Antibody substitutions against the ribosomal protein uL23

The target is the large ribosomal subunit protein uL23, with this sequence: MSVKEVIYAPVATEKTMLMTESENKIVFMVHRKATRSDIKKEVEDLYKVKVQSIRVMTTKNGKKAIVKLKEEFSADDLAGRIGLF
The starting antibody is given as VH and VL, each numbered sequentially from its own first residue: VH: EVQLVESGGGLVQPGGSLRLSCAASGFSISDYTMHWVRQAPGKGLEWVAYIDLYYDETSYADSVKGRFTISADTSKNTAYLQMNSLRAEDTAVYYCARTRGPYSTRSGLEYWGQGTLVTVSS VL: DIQMTQSPSSLSASVGDRVTITCRASQSVRKYVAWYQQKPGKAPKLLIYSASKLDSGVPSRFSGSRSGTDFTLTISSLQPEDFATYYCQQNFQLPATFGQGTKVEIK

Co-folded model of the target and the binder:
């Protein structure tokens, strides 16, 4: 079944905000049924960036996706544009 | 070679209109953020507006919001600033500028045009 | 809006002097501060971006640093071509505000 809303919200903690600068990664809460392919497609379509890799983890509070952008794009710039700071 | 050339400045009465052009060469404006920055005679720099054609975003300083419109024509590789309802305090040299790298809005303004003077006087 | 308070507004210095210009942001702008040099009748020239990174072709006597919301441009040994007005700019949040400028004059 296709998931209509894959990305819920960016995750804003001290650690995740450091990751945007240091590792070119941005963290999202995502739908529990979202696959890496679903997340990549929605991130690229919604934010017009290119994804290098995605790591997912299921936590007590929901499913998180750690999204690394390709080097020509900045996760820190994206975080700023979407209001994470 | 990256170049930016502004044109369209001149003398205009309060309440009048002007359209500034920023002709770009050596890169595609489709991939960058383009800015307008102005400088009143003897004064500092003031950010005015930007357009990013890749992310499809525009933004304006509060002092010009509702009166100025930034736009672009990719077929001519040219950005524009339409200035309406001009006031004496809009008198300045207007620069267009491009960000340092593509797909980034936060890396500083590396390339600047020579500026075009707008004088708003009765 | 984020205010960038630049100091001093002007200074006089001799060739060879170490010059320091400070810019304070009214709230956090992370690393997103740029420094520009402007000579009379010319467009500004980018010197430093991301608080401390030198733009291509900028002499190594220019450096930038950050401490919290305080940003510093340093010229380690002032040269004749460095007499100009310097501006900081935050580009963290719109509007991308500039400091009021620091005029560096020959003593």
């Amino acid at each position: 079944m296709s998931v209509k809303e894959v990305i819920y919200a960016p995750v804003a903690t001290e650690k995740t905000m450091l990751m945007t600068e240091s590792e070119n990664k941005i963290v999202f809460m995502v739908h529990r049924k979202a696959t890496r392919s679903d997340i990549k497609k929605e991130v690229e379509d919604l934010y017009k960036v290119k994804v290098q890799s995605i790591r997912v983890m299921t936590t007590k509070n929901g499913k998180k996706a750690i999204v690394k952008l390709k080097e020509e794009f900045s996760a820190d710039d994206l975080a700023g544009r979407i209001g994470l700071f | 070679e990256v170049q930016l050339v502004e044109s369209g400045g001149g003398l205009v009465q309060p309440g009048g209109s002007l359209r500034l052009s920023c002709a770009a060469s050596g890169f595609s404006i489709s991939d960058y953020t383009m800015h307008w920055v102005r400088q009143a005679p003897g004064k500092g720099l003031e950010w005015v507006a930007y357009i990013d054609l890749y992310y499809d975003e525009t933004s304006y300083a509060d002092s010009v919001k509702g009166r100025f419109t930034i736009s672009a024509d990719t077929s001519k590789n040219t950005a524009y600033l339409q200035m309406n309802s001009l006031r004496a305090e809009d008198t300045a040299v207007y620069y267009c500028a491009r960000t340092r790298g593509p797909y980034s809005t936060r890396s500083g303004l590396e390339y600047w045009g020579q500026g075009t003077l707008v004088t708003v006087s009765s | 809006d984020i205010q960038m308070t630049q100091s001093p507004s002007s200074l006089s210095a001799s060739v060879g002097d170490r010059v320091t210009i400070t810019c304070r942001a009214s709230q956090s702008v992370r690393k997103y501060v740029a420094w520009y040099q402007q000579k009379p009748g010319k467009a500004p020239k980018l010197l430093i971006y991301s608080a401390s990174k030198l733009d291509s072709g900028v002499p190594s006597r220019f450096s930038g640093s950050r401490s919290g919301t305080d940003f510093t441009l340093t010229i380690s040994s002032l040269q004749p071509e460095d007499f100009a007005t310097y501006y900081c700019q935050q580009n963290f949040q719109l509007p991308a505000t500039f400091g009021q400028g620091t005029k560096v004059e020959i003593k």
Every verdict on binding here comes from a computed estimate of the interface, and the structures are modelled too, so nothing below has been measured.

Begin with the light chain. VL Y32, in CDR-L1, hydrogen-bonds to D76 of the target and rests against it. Suppose the substitution is VL Y32R. Does a long, positively charged side chain serve better here than a tyrosine?

Prediction: Y32R is predicted to be beneficial, and the mutant becomes the running best. R32 stays against target D76 and now forms a salt bridge with it, while the neighboring VL R30 gains contact with target E21. The likely reason is charge: an arginine can pair with an acidic residue where a tyrosine can offer only a polar contact.

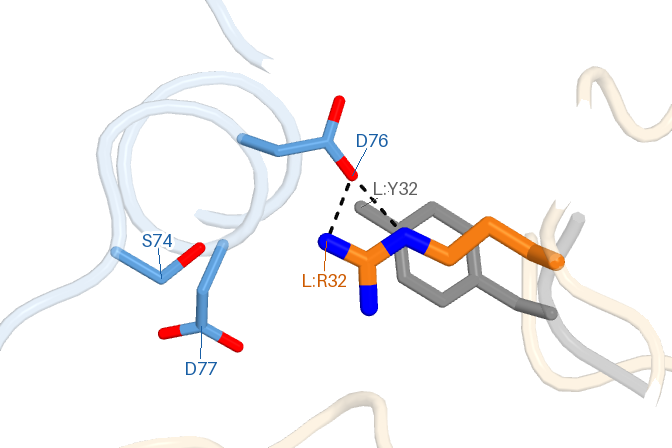
VL Y32R beside target residues S74, D76 and D77, with the old side chain in gray, the new one in orange and the target's residues in blue. These views use one predicted model apiece and draw its polar contacts as dashes; only those that persist from model to model count as bonds in the text.

Next come two substitutions at once, VH S104E and VL L94A. VH S104, in CDR-H3, only grazes target D77. VL L94, in CDR-L3, has no lasting contact with the target. What happens when one becomes acidic and the other is trimmed to alanine?

Prediction: the double mutant scores above the running best and replaces it. The contacts do not readily say why. E104 makes only slight contact with target S74 and D77, and A94 touches nothing steadily. Elsewhere, VH R106 gains contact with target R81, while VL R30 loses E21 and VL R32 no longer rests against D76. With the two substitutions made together, neither can be given the credit.

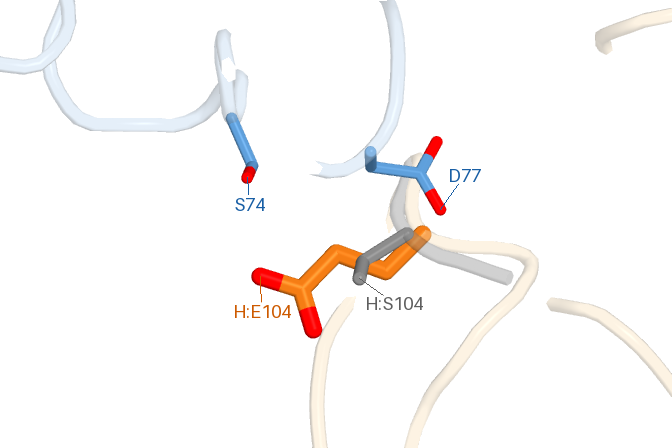
VH S104E near target residues S74 and D77.

Now consider VH E57R together with VH P102K. E57, in CDR-H2, lightly touches target R81. P102, in CDR-H3, lightly touches target E72. Both substitutions bring in positive charge, and there is a basic residue close by on the target. Does that help or hurt?

Prediction: predicted affinity increases, and this mutant is carried forward as the running best. R57 forms a salt bridge with target D77 and lies against R81, although those two positive charges sit close together. K102 still makes only slight contact with E72. VH Y55 gains a hydrogen bond to the backbone of K48, and VH R106 gains one to the backbone of D76, while VH T105 gives up its hydrogen bonds to D77. The new pairing with D77 probably helps, but the share owed to P102K is unknown.

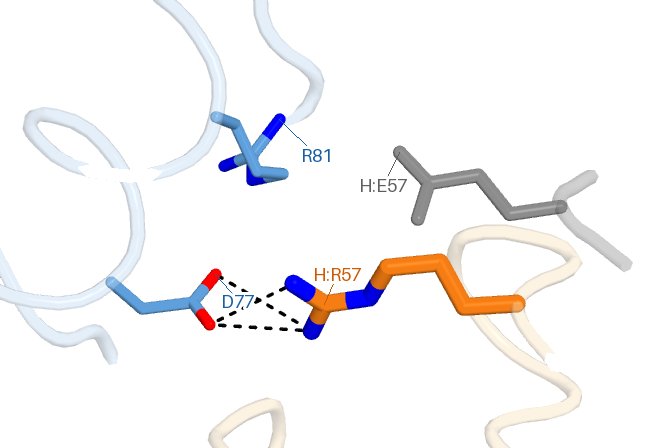
VH E57R near target residues D77 and R81.

If one arginine in CDR-H2 is acceptable, what about a second? The substitutions are VH Y55R/T105V. In the running best, Y55 hydrogen-bonds to the backbone of target K48 and to R81, and lies against both residues. T105, in CDR-H3, now has only slight contact with D77.

Prediction: this mutant scores far below the running best, which stays as it was. R55 still lies against K48 and R81, but without the tyrosine's hydrogen bonds and with its charge close to that of R81. VH R57 also loses its salt bridge with D77. Adding positive charge beside two basic target residues is a plausible cause, though T105V changes at the same time and its part cannot be separated.

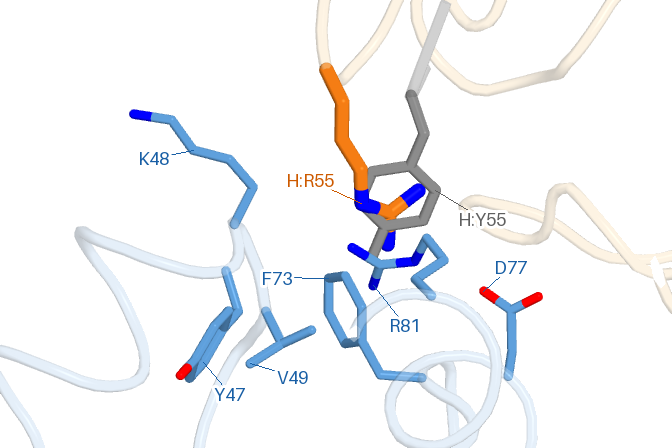
VH Y55R among target residues Y47, K48, V49, F73, D77 and R81.

Does Y55 need its hydroxyl group, or only its ring? The substitutions VH Y55F and VL F92V touch on that question, though not cleanly. Y55 has the contacts just described with K48 and R81. VL F92, in CDR-L3, lies against target F85.

Prediction: the pair is predicted to be strongly deleterious, and the running best is kept. F55 still rests on K48 and R81 but makes no hydrogen bond to either, and V92 still reaches F85. VH R57 loses its salt bridge with D77, and VH R106 loses its hydrogen bond to the backbone of D76. Losing the hydroxyl at position 55 may well matter, but this pair cannot show how much of the drop is due to F92V.

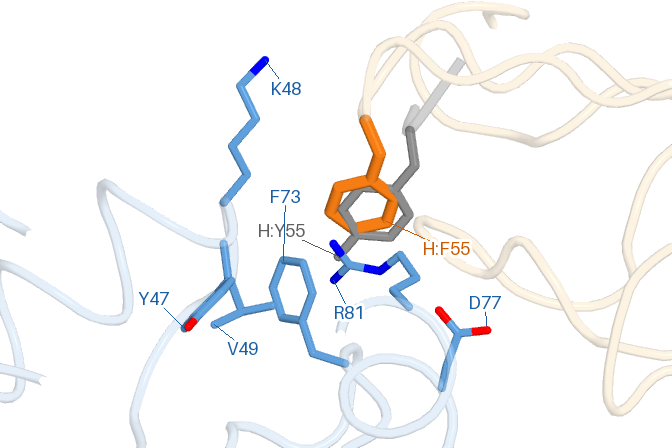
VH Y55F among target residues Y47, K48, V49, F73, D77 and R81.

Take VL position 92 alone, then. The substitution is F92I, and the old phenylalanine lies against target F85. Can a branched aliphatic side chain stand in for an aromatic one?

Prediction: F92I is predicted to impair binding, and the running best does not change. I92 has no steady contact with the target. Isoleucine is greasy too, so the likely loss is the larger, flat ring that lay against another ring.

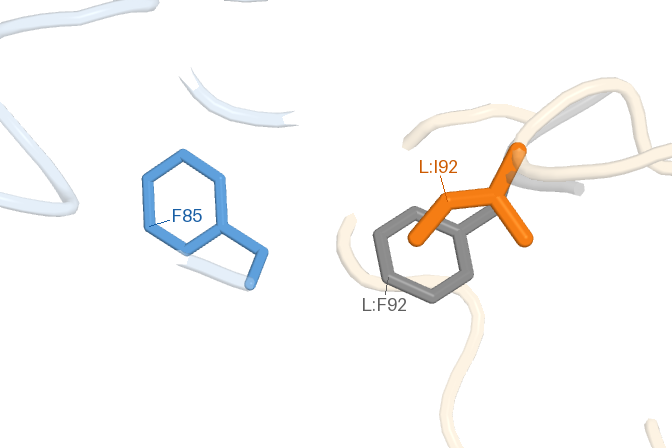
VL F92I near target residue F85.

What if two heavy-chain tyrosines become charged together? The mutant is VH Y54R/Y103D. Y54, in CDR-H2, makes a backbone hydrogen bond to target K48 and lies against K48 and F73. Y103, in CDR-H3, lies against E72 and F73.

Prediction: predicted affinity decreases sharply, and the running best stands. The model gives no reliable placement for this mutant, so there are no new contacts to read. Charge offers a tentative reason: R54 would bring positive charge to a lysine, and D103 negative charge to a glutamate. Which substitution does more harm is not known.

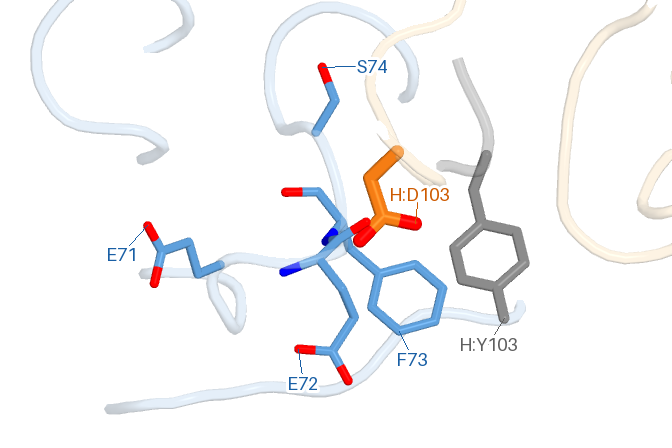
VH Y103D laid onto the earlier design's pose, near target residues E71, E72, F73 and S74.

Could a smaller, uncharged polar residue do the work of Y103? Here the substitutions are VH Y103N/E104G. Y103 lies against target E72 and F73, and E104 against D77.

Prediction: the mutant scores below the running best, which is retained. N103 makes a hydrogen bond to the backbone of E72 and still touches F73, while G104 has only slight contact with D77. VH R106 shifts its salt bridge from D76 to D77. One hydrogen bond apparently does not make up for the lost side-chain bulk, but the two substitutions cannot be weighed separately.

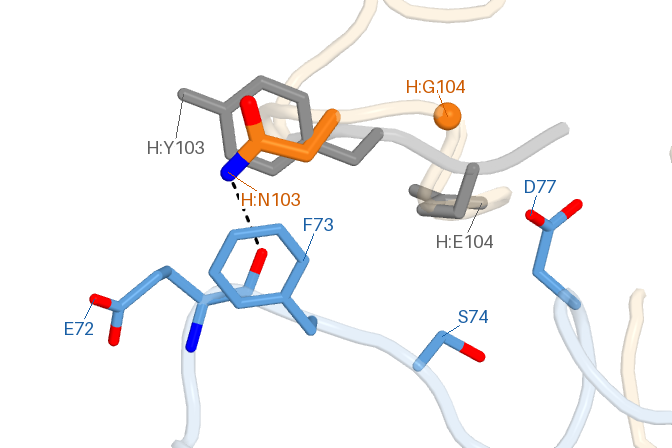
VH Y103N and E104G near target residues E72, F73, S74 and D77.

The next mutant combines VH Y54F with VL R32Y, which restores the tyrosine of the starting design. Y54 makes its backbone hydrogen bond to K48 and lies against K48 and F73. VL R32 now forms salt bridges with both E21 and D76. How does the pair fare?

Prediction: it is predicted to be strongly deleterious, so both original residues stay in the running best. F54 keeps the backbone hydrogen bond and its contact with K48 but loses F73. Y32 returns to a hydrogen bond with D76 and gives up both salt bridges. The missing positive charge between two acidic residues is a likely contributor, and the share of Y54F remains open.

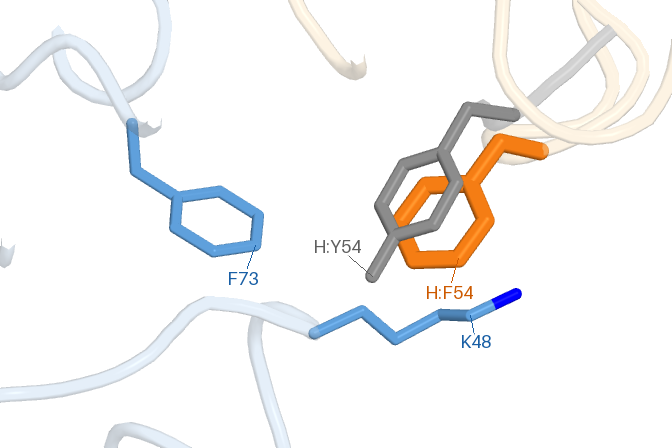
VH Y54F near target residues K48 and F73.

Is the charge on VH R57 needed, or would a polar side chain of similar reach do? The substitutions are VH R57Q/T105H. R57 has its salt bridge with D77 and lies against R81, while T105 only grazes D77.

Prediction: predicted affinity decreases, and the running best is unchanged. Q57 finds no steady contact on the target, whereas H105 now lies against R81. VH R106 loses both its salt bridge with D76 and its hydrogen bond to that residue's backbone. Glutamine cannot pair with D77 by charge, which probably counts against it, though T105H may contribute.

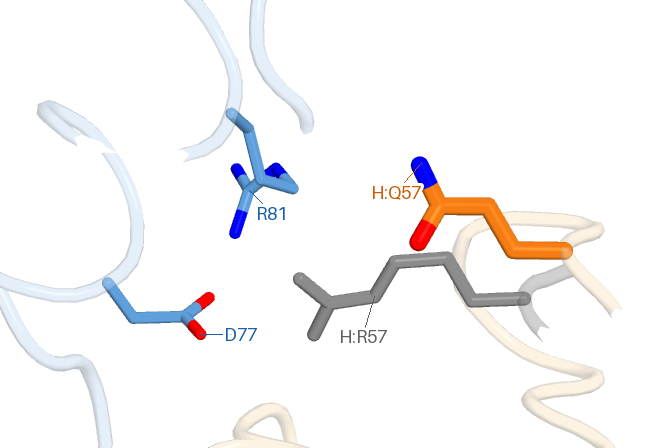
VH R57Q near target residues D77 and R81.

Back to the light chain for a single substitution, VL R30L. R30, in CDR-L1, hydrogen-bonds to the backbone of target M17, forms a salt bridge with E21 and lies against F85. Would a hydrophobic side chain be enough?

Prediction: R30L scores far below the running best, which keeps its arginine. L30 touches M17 and E21 but loses F85, the hydrogen bond and the salt bridge. Leucine carries no charge to answer E21, and that is the likeliest cost.

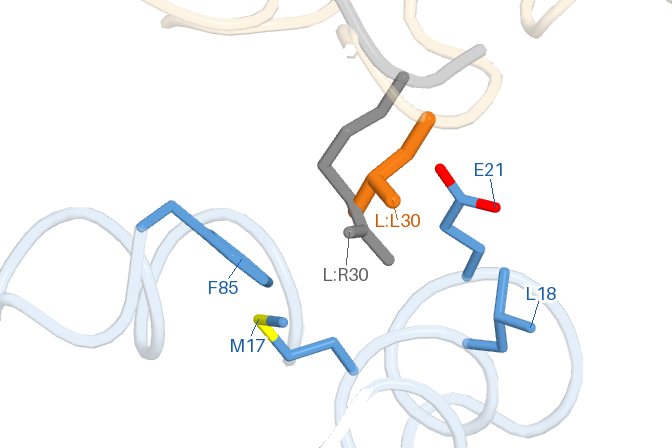
VL R30L near target residues M17, L18, E21 and F85.

If positive charge at VH position 55 sits near basic residues, might negative charge do better? The substitutions are VH Y55E/R106Y. Y55 bonds with K48 and R81 as before, and R106, in CDR-H3, pairs with D76 through a salt bridge and a hydrogen bond to its backbone.

Prediction: this mutant is predicted to impair binding badly, and the running best holds. No dependable pose comes out of the model, so the contacts explain nothing directly. E55 would have the opposite charge to its basic neighbors, so charge at that position is not an obvious culprit. R106Y removes the positive charge that faced D76, which is a possible cause but not an isolated one.

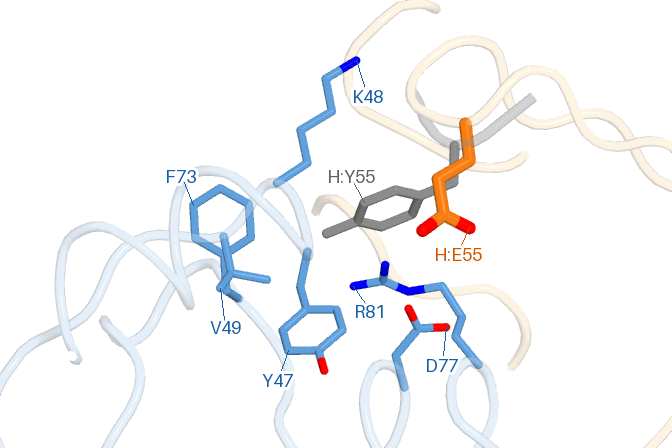
VH Y55E laid onto the earlier design's pose, among target residues Y47, K48, V49, F73, D77 and R81.

Now two mild substitutions, VH K102R/Y103F. K102 makes slight contact with target E72, and Y103 lies against E72 and F73. Charge is kept at one position and the ring at the other. Is that conservative enough?

Prediction: predicted affinity drops far below the running best, which remains in place. Yet R102 and F103 keep the same target contacts as the residues they replace. The differences lie elsewhere: VH R57 loses its salt bridge with D77, VH Y55 its hydrogen bond to the backbone of K48, and VH E104 its contact with D77. Why such mild substitutions would disturb these is not clear from the contacts.

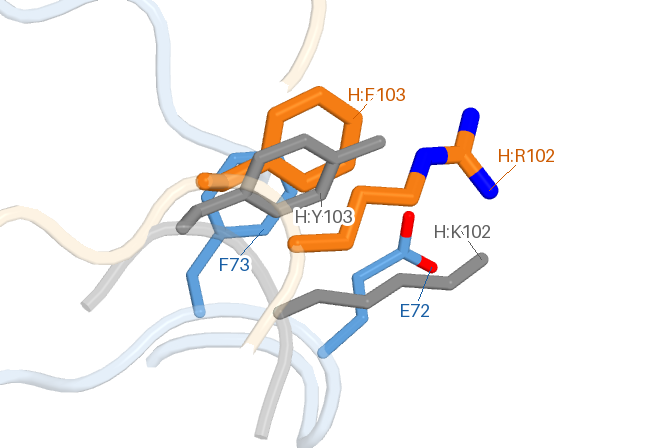
VH Y103F and K102R near target residues E72 and F73.

Position 54 can also be tested alone. VH Y54I replaces the tyrosine that lies against K48 and F73 and makes a backbone hydrogen bond to K48. What does an aliphatic side chain do there?

Prediction: Y54I is predicted to be strongly deleterious, and the running best is kept. The model offers no trustworthy pose, so no new contacts can be described. Loss of the tyrosine's aromatic ring and hydroxyl group is a reasonable guess at the cause.

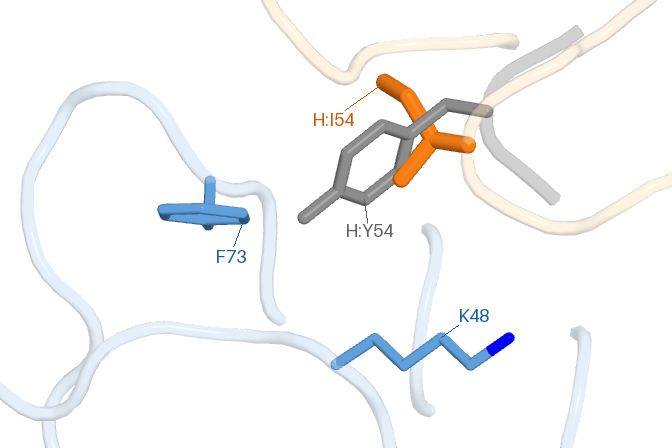
VH Y54I near target residues K48 and F73.

And what if the side chain at VH position 103 is removed altogether? The substitution is Y103G, and the tyrosine lies against E72 and F73.

Prediction: Y103G scores far below the running best, which again stays. G103 only grazes D77 and has lost both E72 and F73. Glycine has no side chain with which to cover them, and that fits the fall.

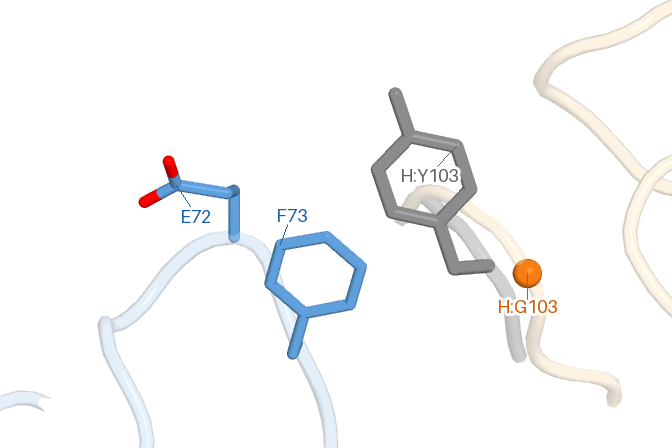
VH Y103G near target residues E72 and F73.

The best design overall is therefore the mutant formed by VH E57R/P102K on top of the earlier gains. It carries VH E57R/P102K/S104E and VL Y32R/L94A, and its predicted affinity is far above that of the starting antibody: VH: EVQLVESGGGLVQPGGSLRLSCAASGFSISDYTMHWVRQAPGKGLEWVAYIDLYYDRTSYADSVKGRFTISADTSKNTAYLQMNSLRAEDTAVYYCARTRGKYETRSGLEYWGQGTLVTVSS VL: DIQMTQSPSSLSASVGDRVTITCRASQSVRKRVAWYQQKPGKAPKLLIYSASKLDSGVPSRFSGSRSGTDFTLTISSLQPEDFATYYCQQNFQAPATFGQGTKVEIK

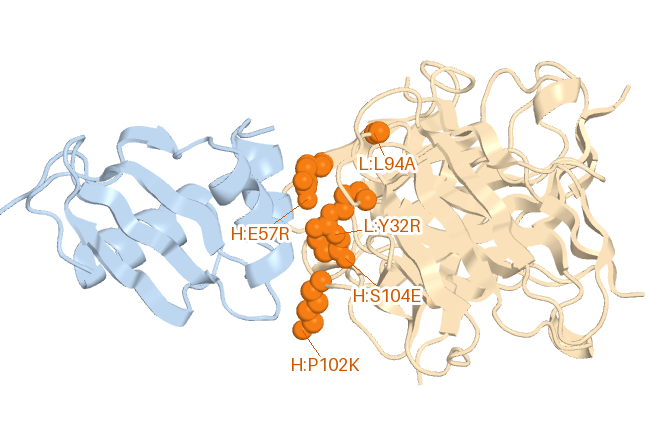
The whole final complex, with the target in pale blue, the binder in pale orange and the side chains that differ from the start as orange spheres.

What does this target want from a binder? The predictions favor positive charge facing its acidic residues. VL R30 and R32 answer E21 and D76, VH R57 answers D77, and VH R106 answers D76. The case is clearest at VL positions 30 and 32, where single substitutions were tried; at VH 57 and 106, other changes came along.

The predictions also favor tyrosines at VH 54, 55 and 103, set against K48, F73, E72 and R81. Isoleucine at 54 and glycine at 103 each do badly alone. Phenylalanine does badly at all three positions, but always beside another substitution, so the need for the hydroxyl group is suggested rather than shown. At VL 92, an aromatic ring against F85 is preferred to isoleucine.

What is best avoided is losing charge beside the acidic residues, shrinking the tyrosines, or placing more positive charge at VH 55, near K48 and R81, though that last warning rests on a double mutant. The benefits of VH S104E, VH P102K and VL L94A were never isolated, so they are weaker guides.